The target is methylated-DNA--[protein]-cysteine S-methyltransferase from Alkalibacillus.

Target sequence: MGEMKITTYQSPIGALIIGSRLDCLYFIEHMKDDNSTDWLNRRKNTFNQYEMVQGCSFNGSVIEQLERYFNQESLSEEIPMELVGTDFQKSVWNALIQVPYGQTVKYQEIAKAINNPKAVRAVGGAINKNPVSILIPCHRVIGSNGSLVGYEGGLERKKALLTLETNDEKWLKIN

Starting minibinder: MEKARELYSKDANGILRIFGTLYLDDDGEVQADVFDNDLTEAEVDTINEKGDKFEAEVKEALQ

Folding the sequences together gives this model.
């Protein structure tokens, strides 16, 4: 049985859990609190073949890049990722990676980018299952009317990430 | 209420295949989880039609 190395990181927007193996990042999850295990239930079916063990130096390097992000700095290096999911999910996640820092797009724009312009509900499903929060920037996708719609870590975290990236407090006021 | 429903389509040989699921996410929204990126127009129509029906049933159950 292989191992997944996990590390908890106390971010400015709440606790995150980072999972990696073989020096590739597999997930970044928001935790409801320091003792929450709901993230495990969300990822258990995808990663149930791995034993979860305490972290490694690679997770420390991911944390260093996240600290740069929260300080509004460019990442100093690429982070190798292993994205586990369906081909559809990966196409959506790869399209999300292309959304620039400080910008937002609508769900329909992602659907168009993956050549499935009418499949907005399926795009929503793939975004809902984003395995690497923040670095795959699903927080940058908004509803057609400008609403935030939803976010795995909760709308307060989505508002915080958008405010950080744009330096615009309008996001804090959107319901 | 059932939180997940399978999506079916027929392949070129007429064999019925599961190509994804509809599910109710933690925010109460009906989402689709599909397997392949090259969806046919019929499969997209199925997602939309079955998704709308599921969403209506969820709203009815919530009154």

All structures and binding effects here are computed predictions, not measurements.

Step 1. Does the binder swap N37Q improve, impair or maintain binding?

Prediction: It likely impairs binding. Binder loop residue N37 hydrogen-bonds to target S91 and N116, whereas the variant has no reliable bound pose. Glutamine's extra carbon may misplace the amide in this arrangement. The starting design remains the parent, the best design so far and the basis for the next step.

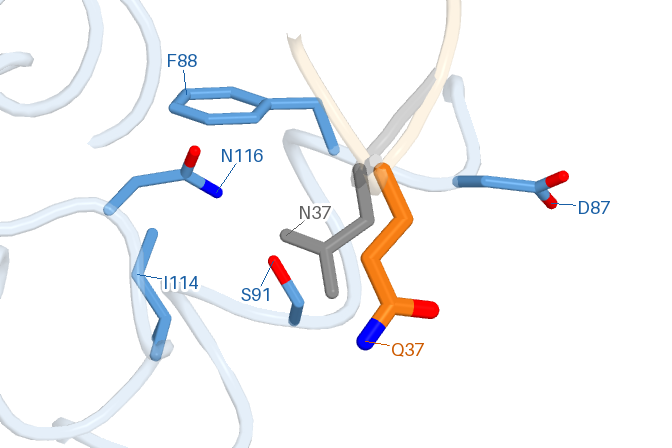
N37Q, with the old side chain gray, the new one orange, and target residues including S91 and N116 blue. Throughout, dashed lines are the polar contacts of just the one model drawn; a bond that most other predictions lack is treated as absent in the text.

Step 2. Would A32S/D36P/L39M hurt the binder's grip on the target?

Prediction: Yes, binding is expected to weaken. In the parent, strand residue A32 lies against target R121 and A122, while in the following loop D36 sits near the like-charged target D87 and L39 touches target F88. The variant cannot be placed with confidence, and no single swap can be blamed. The parent stays.

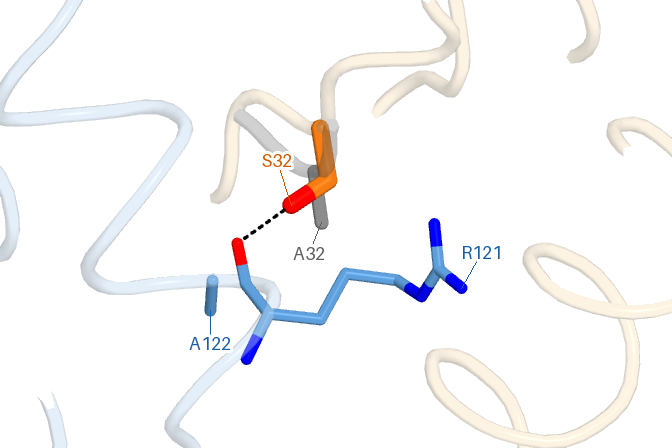
A32S beside target R121 and A122.

Step 3. How would you characterise the impact of D25T/D26E/L39P on the bound state?

Prediction: The modelled bound state is greatly stabilised. Binder loop residues D25 and D26 had little contact with the target. Now the pose shifts: T25 and E26 both hydrogen-bond to the backbone of target V149, T25 rests against that valine, and E26 meets target L155. Binder P39 keeps leucine's contact with target F88.

Binder D27 also gains bonds to the backbone of target L148 and V149, while binder Y23 and Q31 lose hydrogen bonds to the helix carrying target G125. The new pairing of loops plausibly outweighs those losses, though no swap can be credited alone. This becomes the parent.

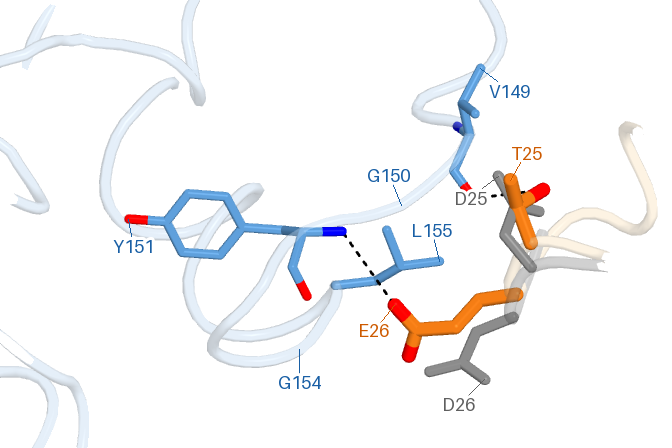
D25T and D26E near target V149 and L155, with the old binder laid onto the new pose.

Step 4. Would T25W/E29Y/V34S be considered an affinity-maturing change?

Prediction: No, predicted affinity erodes sharply. Binder W25 and Y29 still touch target V149 and reach target G150 and G143 respectively, while strand position 34 loses its faint contact. However, the hydrogen bond from binder T25 disappears, and binder D27 loses bonds to target L148 and V149. Aromatic bulk may disturb the loop pairing. The swaps are dropped.

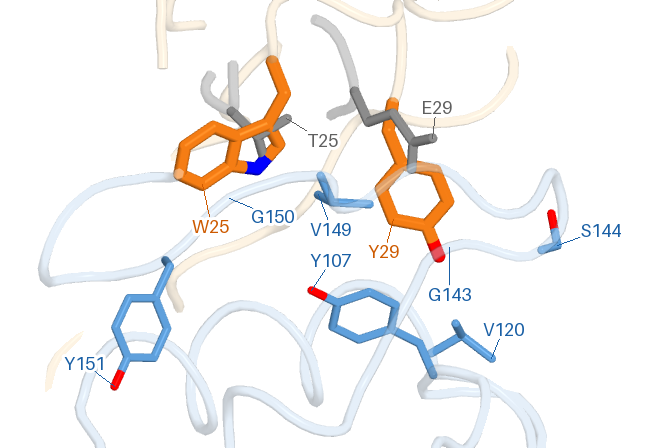
T25W and E29Y with target G143, V149 and G150.

Step 5. Would you expect E29P to destabilise the complex?

Prediction: No, the complex is likely stabilised. Both residues at this binder loop position lie against target V149, so the contacts do not explain the gain. Proline restricts the backbone and may hold the loop in its binding shape. E29P joins the parent.

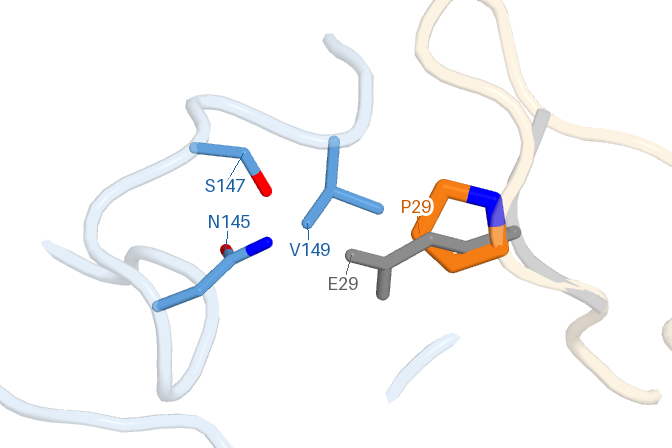
E29P near target N145, S147 and V149.

Step 6. Does Q31E/E43Q/V44L improve, impair or maintain binding?

Prediction: It likely impairs binding. Binder strand position 31 still touches target G124. In the binder helix, position 43 makes no steady contact either way, and L44 keeps target A119 but loses target K118, which forms a salt bridge with binder E41. The new charge at 31 or the bulk at 44 could be responsible. The parent is unchanged.

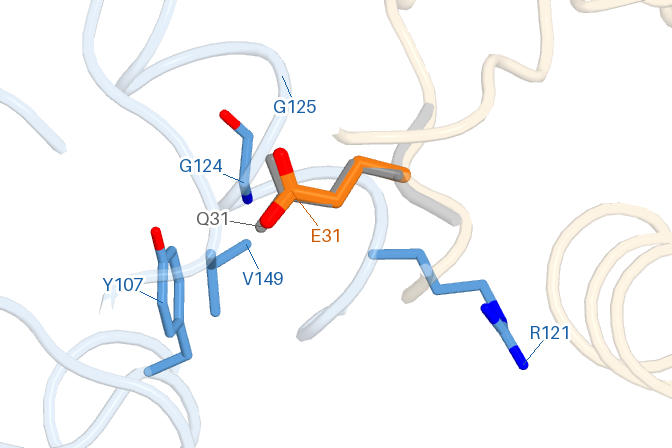
Q31E among target Y107, G124 and V149.

Step 7. Would V44A hurt the binder's grip?

Prediction: Yes, computed binding is much weaker. Binder V44 spans target K118 and A119, but alanine reaches only K118. Binder E26 also loses its backbone bond to target V149, and new contacts, including a salt bridge from binder E41 to target K118, do not compensate. Valine's branched side chain probably helps seat the helix, and it stays.

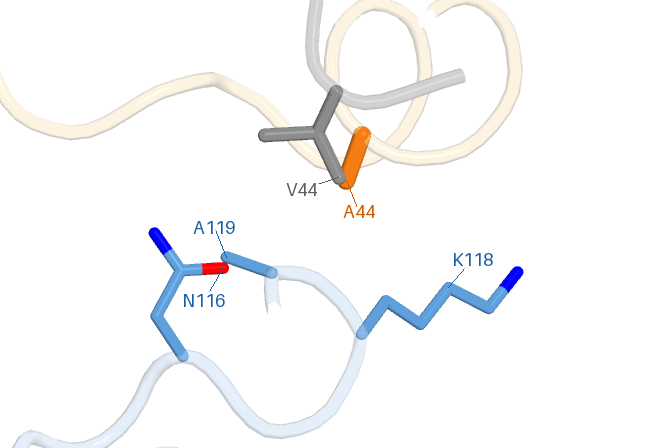
V44A beside target N116, K118 and A119.

Step 8. What does D27N/Q31F/D52E do to the bound state?

Prediction: Its modelled stability is about the same. Binder N27 keeps the backbone pairing with target V149 but trades aspartate's side-chain bonds for one to target N175. Binder F31 extends its packing from target G124 to Y107 and V149, while E52 in the binder helix gives up a salt bridge to target R121. Gains and losses may cancel. The parent is retained.

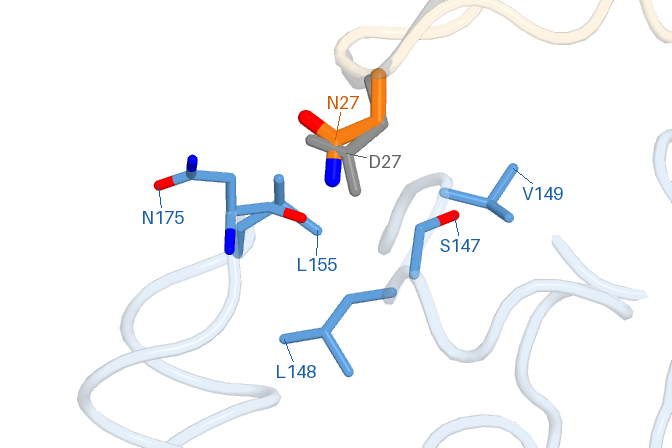
D27N with target L148, V149 and N175.

Step 9. Would Q31E alone count as affinity-maturing?

Prediction: No, predicted affinity falls steeply. Binder E31 keeps its contact with target G124 and adds a hydrogen bond to target N128, as does binder Y23. Yet binder T25 lets go of target V149, and binder E26 loses its backbone bond there. A carboxylate is costly to remove from water, which may outweigh the added bonds. Q31 stays.

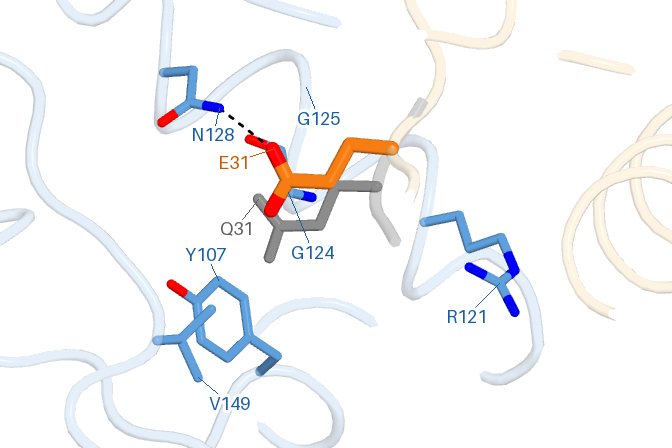
Q31E near target G124, N128 and V149.

Step 10. Would you expect E26I/V30Y/D52W to destabilise the complex?

Prediction: Yes, it is likely destabilised severely. The parent's E26 and V30 bond through their backbones to target V149 and R121 respectively, and its D52 forms a salt bridge with R121. No dependable pose emerges for the variant. Tryptophan cannot supply that charge pairing, though any of the swaps could contribute. None is kept.

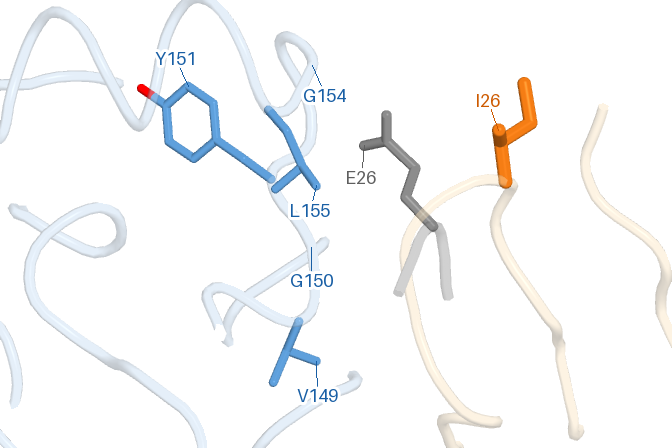
E26I with target V149, Y151 and L155.

Step 11. Does E26H/D45W/I47M improve, impair or maintain binding?

Prediction: It likely impairs binding greatly. In the parent, E26 meets target V149 and L155, helix residue D45 pairs with target K118, and I47 lies against target R121. The variant's placement is uncertain, so the loss of an acid facing lysine is only one possible cause. The parent stands.

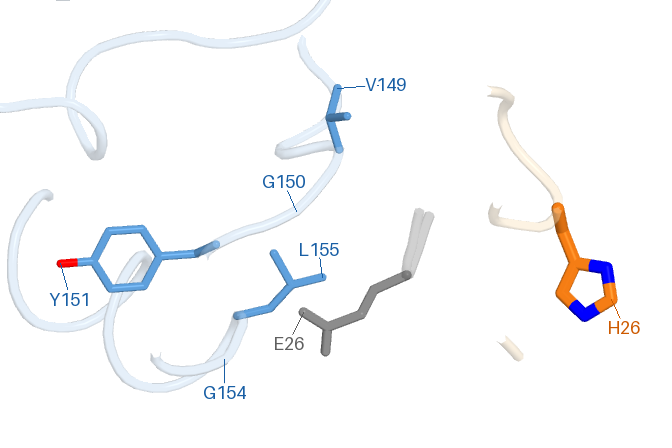
E26H near target V149 and L155, with the variant laid onto the parent's pose.

Step 12. Would D38L hurt the binder's grip?

Prediction: Yes, binding is expected to be far weaker. Binder loop residue D38 sits near the like-charged target D87, but it also nestles against D87 and F88 and hydrogen-bonds to the F88 backbone. With leucine, no convincing pose is found. That hydrogen bond, which leucine's side chain cannot make, may matter more than the repulsion. D38 stays.

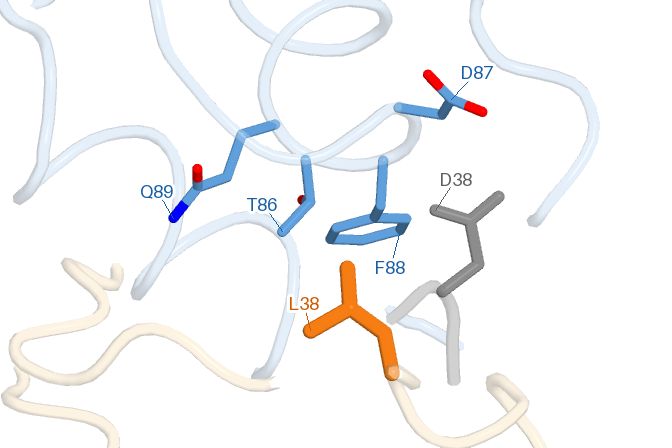
D38L beside target D87 and F88, with the variant overlaid on the parent's pose.

Step 13. How would you characterise the impact of D27Y on the bound state?

Prediction: The modelled bound state is destabilised. Binder D27 hydrogen-bonds to the backbone of target L148 and V149, whereas tyrosine leans on target G150 and L155. Binder T25 and E26 lose their bonds to V149 too, suggesting that the ring displaces the loop. The swap is discarded.

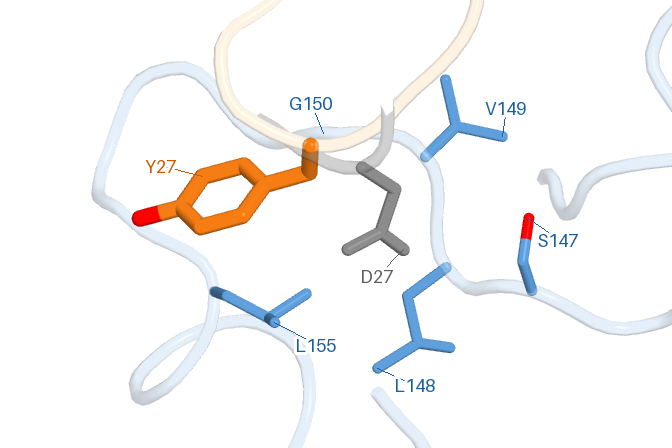
D27Y among target L148, V149, G150 and L155.

Step 14. Would Y23V/T25Y/A32P mature affinity?

Prediction: No, computed affinity erodes badly. Binder strand position 23 loses contact with target G125, and binder Y25 leaves target V149 for N128. Binder P32 touches target R121 and G125 but loses alanine's backbone bond to R121, consistent with proline lacking an amide hydrogen. These effects cannot be separated, and the parent stays.

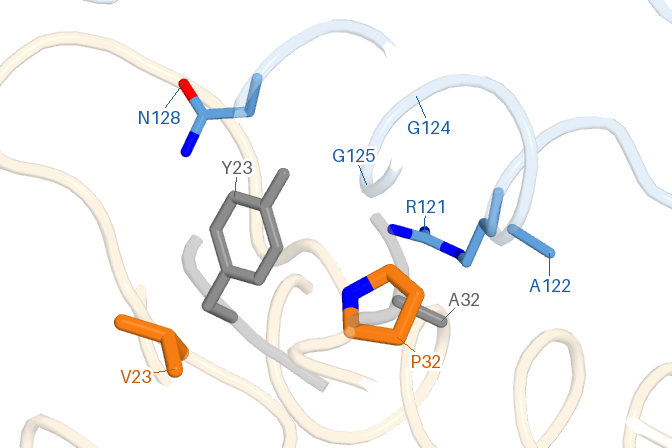
A32P and Y23V near target R121, G125 and N128.

Step 15. Would you expect N37Q/T46V/E55D to destabilise the complex?

Prediction: No, it is likely stabilised. The swapped residues' contacts do not show why: binder position 37 still grazes target T86, helix position 46 has no steady contact, and D55 preserves the salt bridge to target R121. Elsewhere, the backbones of binder D27 and G51 gain bonds to target S147 and R121 respectively, while binder T25 and D27 lose side-chain bonds to the target loop.

Unlike in step 1, N37 has no hydrogen bonds to the target to lose, which may be why glutamine is now tolerated. All three swaps enter the parent.

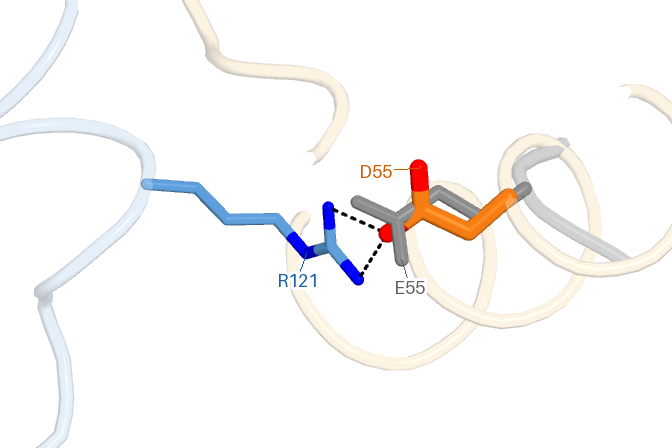
E55D beside target R121.

Step 16. On this parent, does Q31E improve, impair or maintain binding?

Prediction: It likely impairs binding greatly. Binder position 31 still touches target G124, but binder Y23 loses target G125 and binder D27 loses its bond to target S147. Together with step 9, this suggests that the site tolerates negative charge poorly. Q31 is retained.

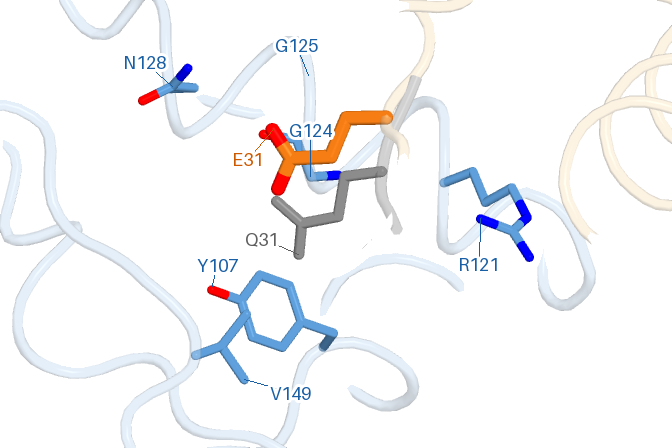
Q31E with target G124, G125 and N128.

Step 17. Would D27I/Q37H/G51W hurt the binder's grip?

Prediction: Yes, predicted binding weakens drastically. The parent's D27 bonds through its backbone to target S147 and V149, its Q37 only brushes target T86, and its G51 bonds to target R121. The variant has no trustworthy pose. Tryptophan in place of glycine could crowd the arginine, but that swap is not tested alone. The parent stays.

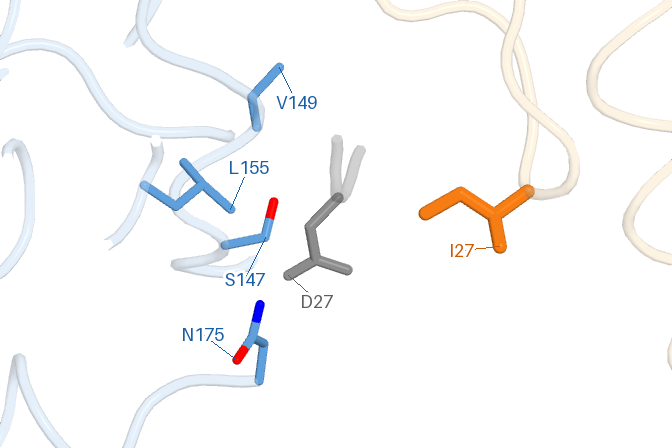
D27I near target S147 and V149, with the variant laid onto the parent's pose.

Step 18. What does Y23F/A32T/N48D do to the bound state?

Prediction: The modelled bound state is strongly destabilised. In the parent, Y23 rests on target G125, A32 pairs with the backbone of target R121 and G125, and helix residue N48 bonds to the backbone of target K118. The variant cannot be reliably placed. Threonine may crowd a close approach, and aspartate lacks asparagine's hydrogen-bond donor. The swaps are dropped.

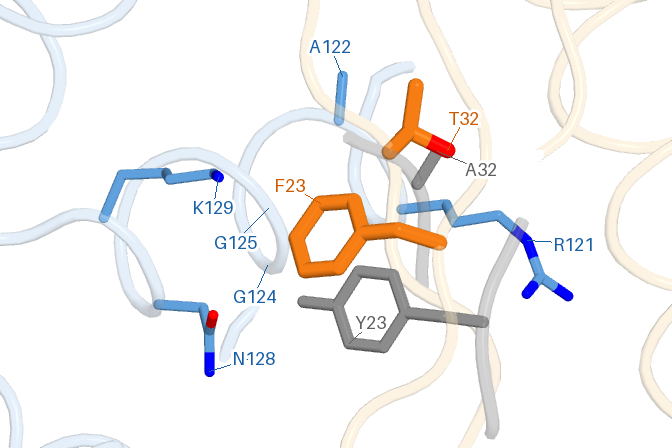
A32T and Y23F among target R121, A122 and G125.

The best design overall comes from step 15. It carries D25T/D26E/E29P/N37Q/L39P/T46V/E55D, has a confidently modelled interface, and is predicted to bind far better than the start.

Final sequence: MEKARELYSKDANGILRIFGTLYLTEDGPVQADVFDQDPTEAEVDVINEKGDKFDAEVKEALQ

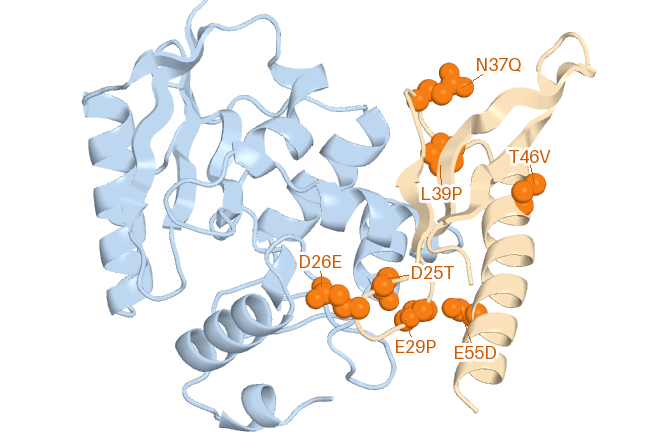
The final complex, with the target pale blue, the binder pale orange, and side chains that differ from the start as orange spheres.

The predictions favour a binder loop that pairs its backbone with target V149 and reaches target S147 and L155. Binder T25, E26, D27 and P29 provide this, and proline at 29 is the only swap shown to help by itself. Along the adjoining strand, the favoured design has a neutral residue at 31 against target G124 and a small A32 whose backbone bonds to target R121 and G125.

They also favour acids facing the target's basic residues: binder D52 and D55 at R121, D45 at K118, and D33 at K129. Most of the evidence for these comes from contacts and combined swaps. Single swaps give firmer support to binder V44, a branched hydrophobic residue against target K118 and A119, and to binder D38, a hydrogen-bond acceptor at the backbone of target F88.

The predictions argue against glutamate at binder position 31, alanine at 44, leucine at 38 and tyrosine at 27, and, less directly, against rings at 25 and 26 or larger residues at 32. Extra packing or an added hydrogen bond does not pay off in these models when the loop's backbone pairing with target V149 is weakened.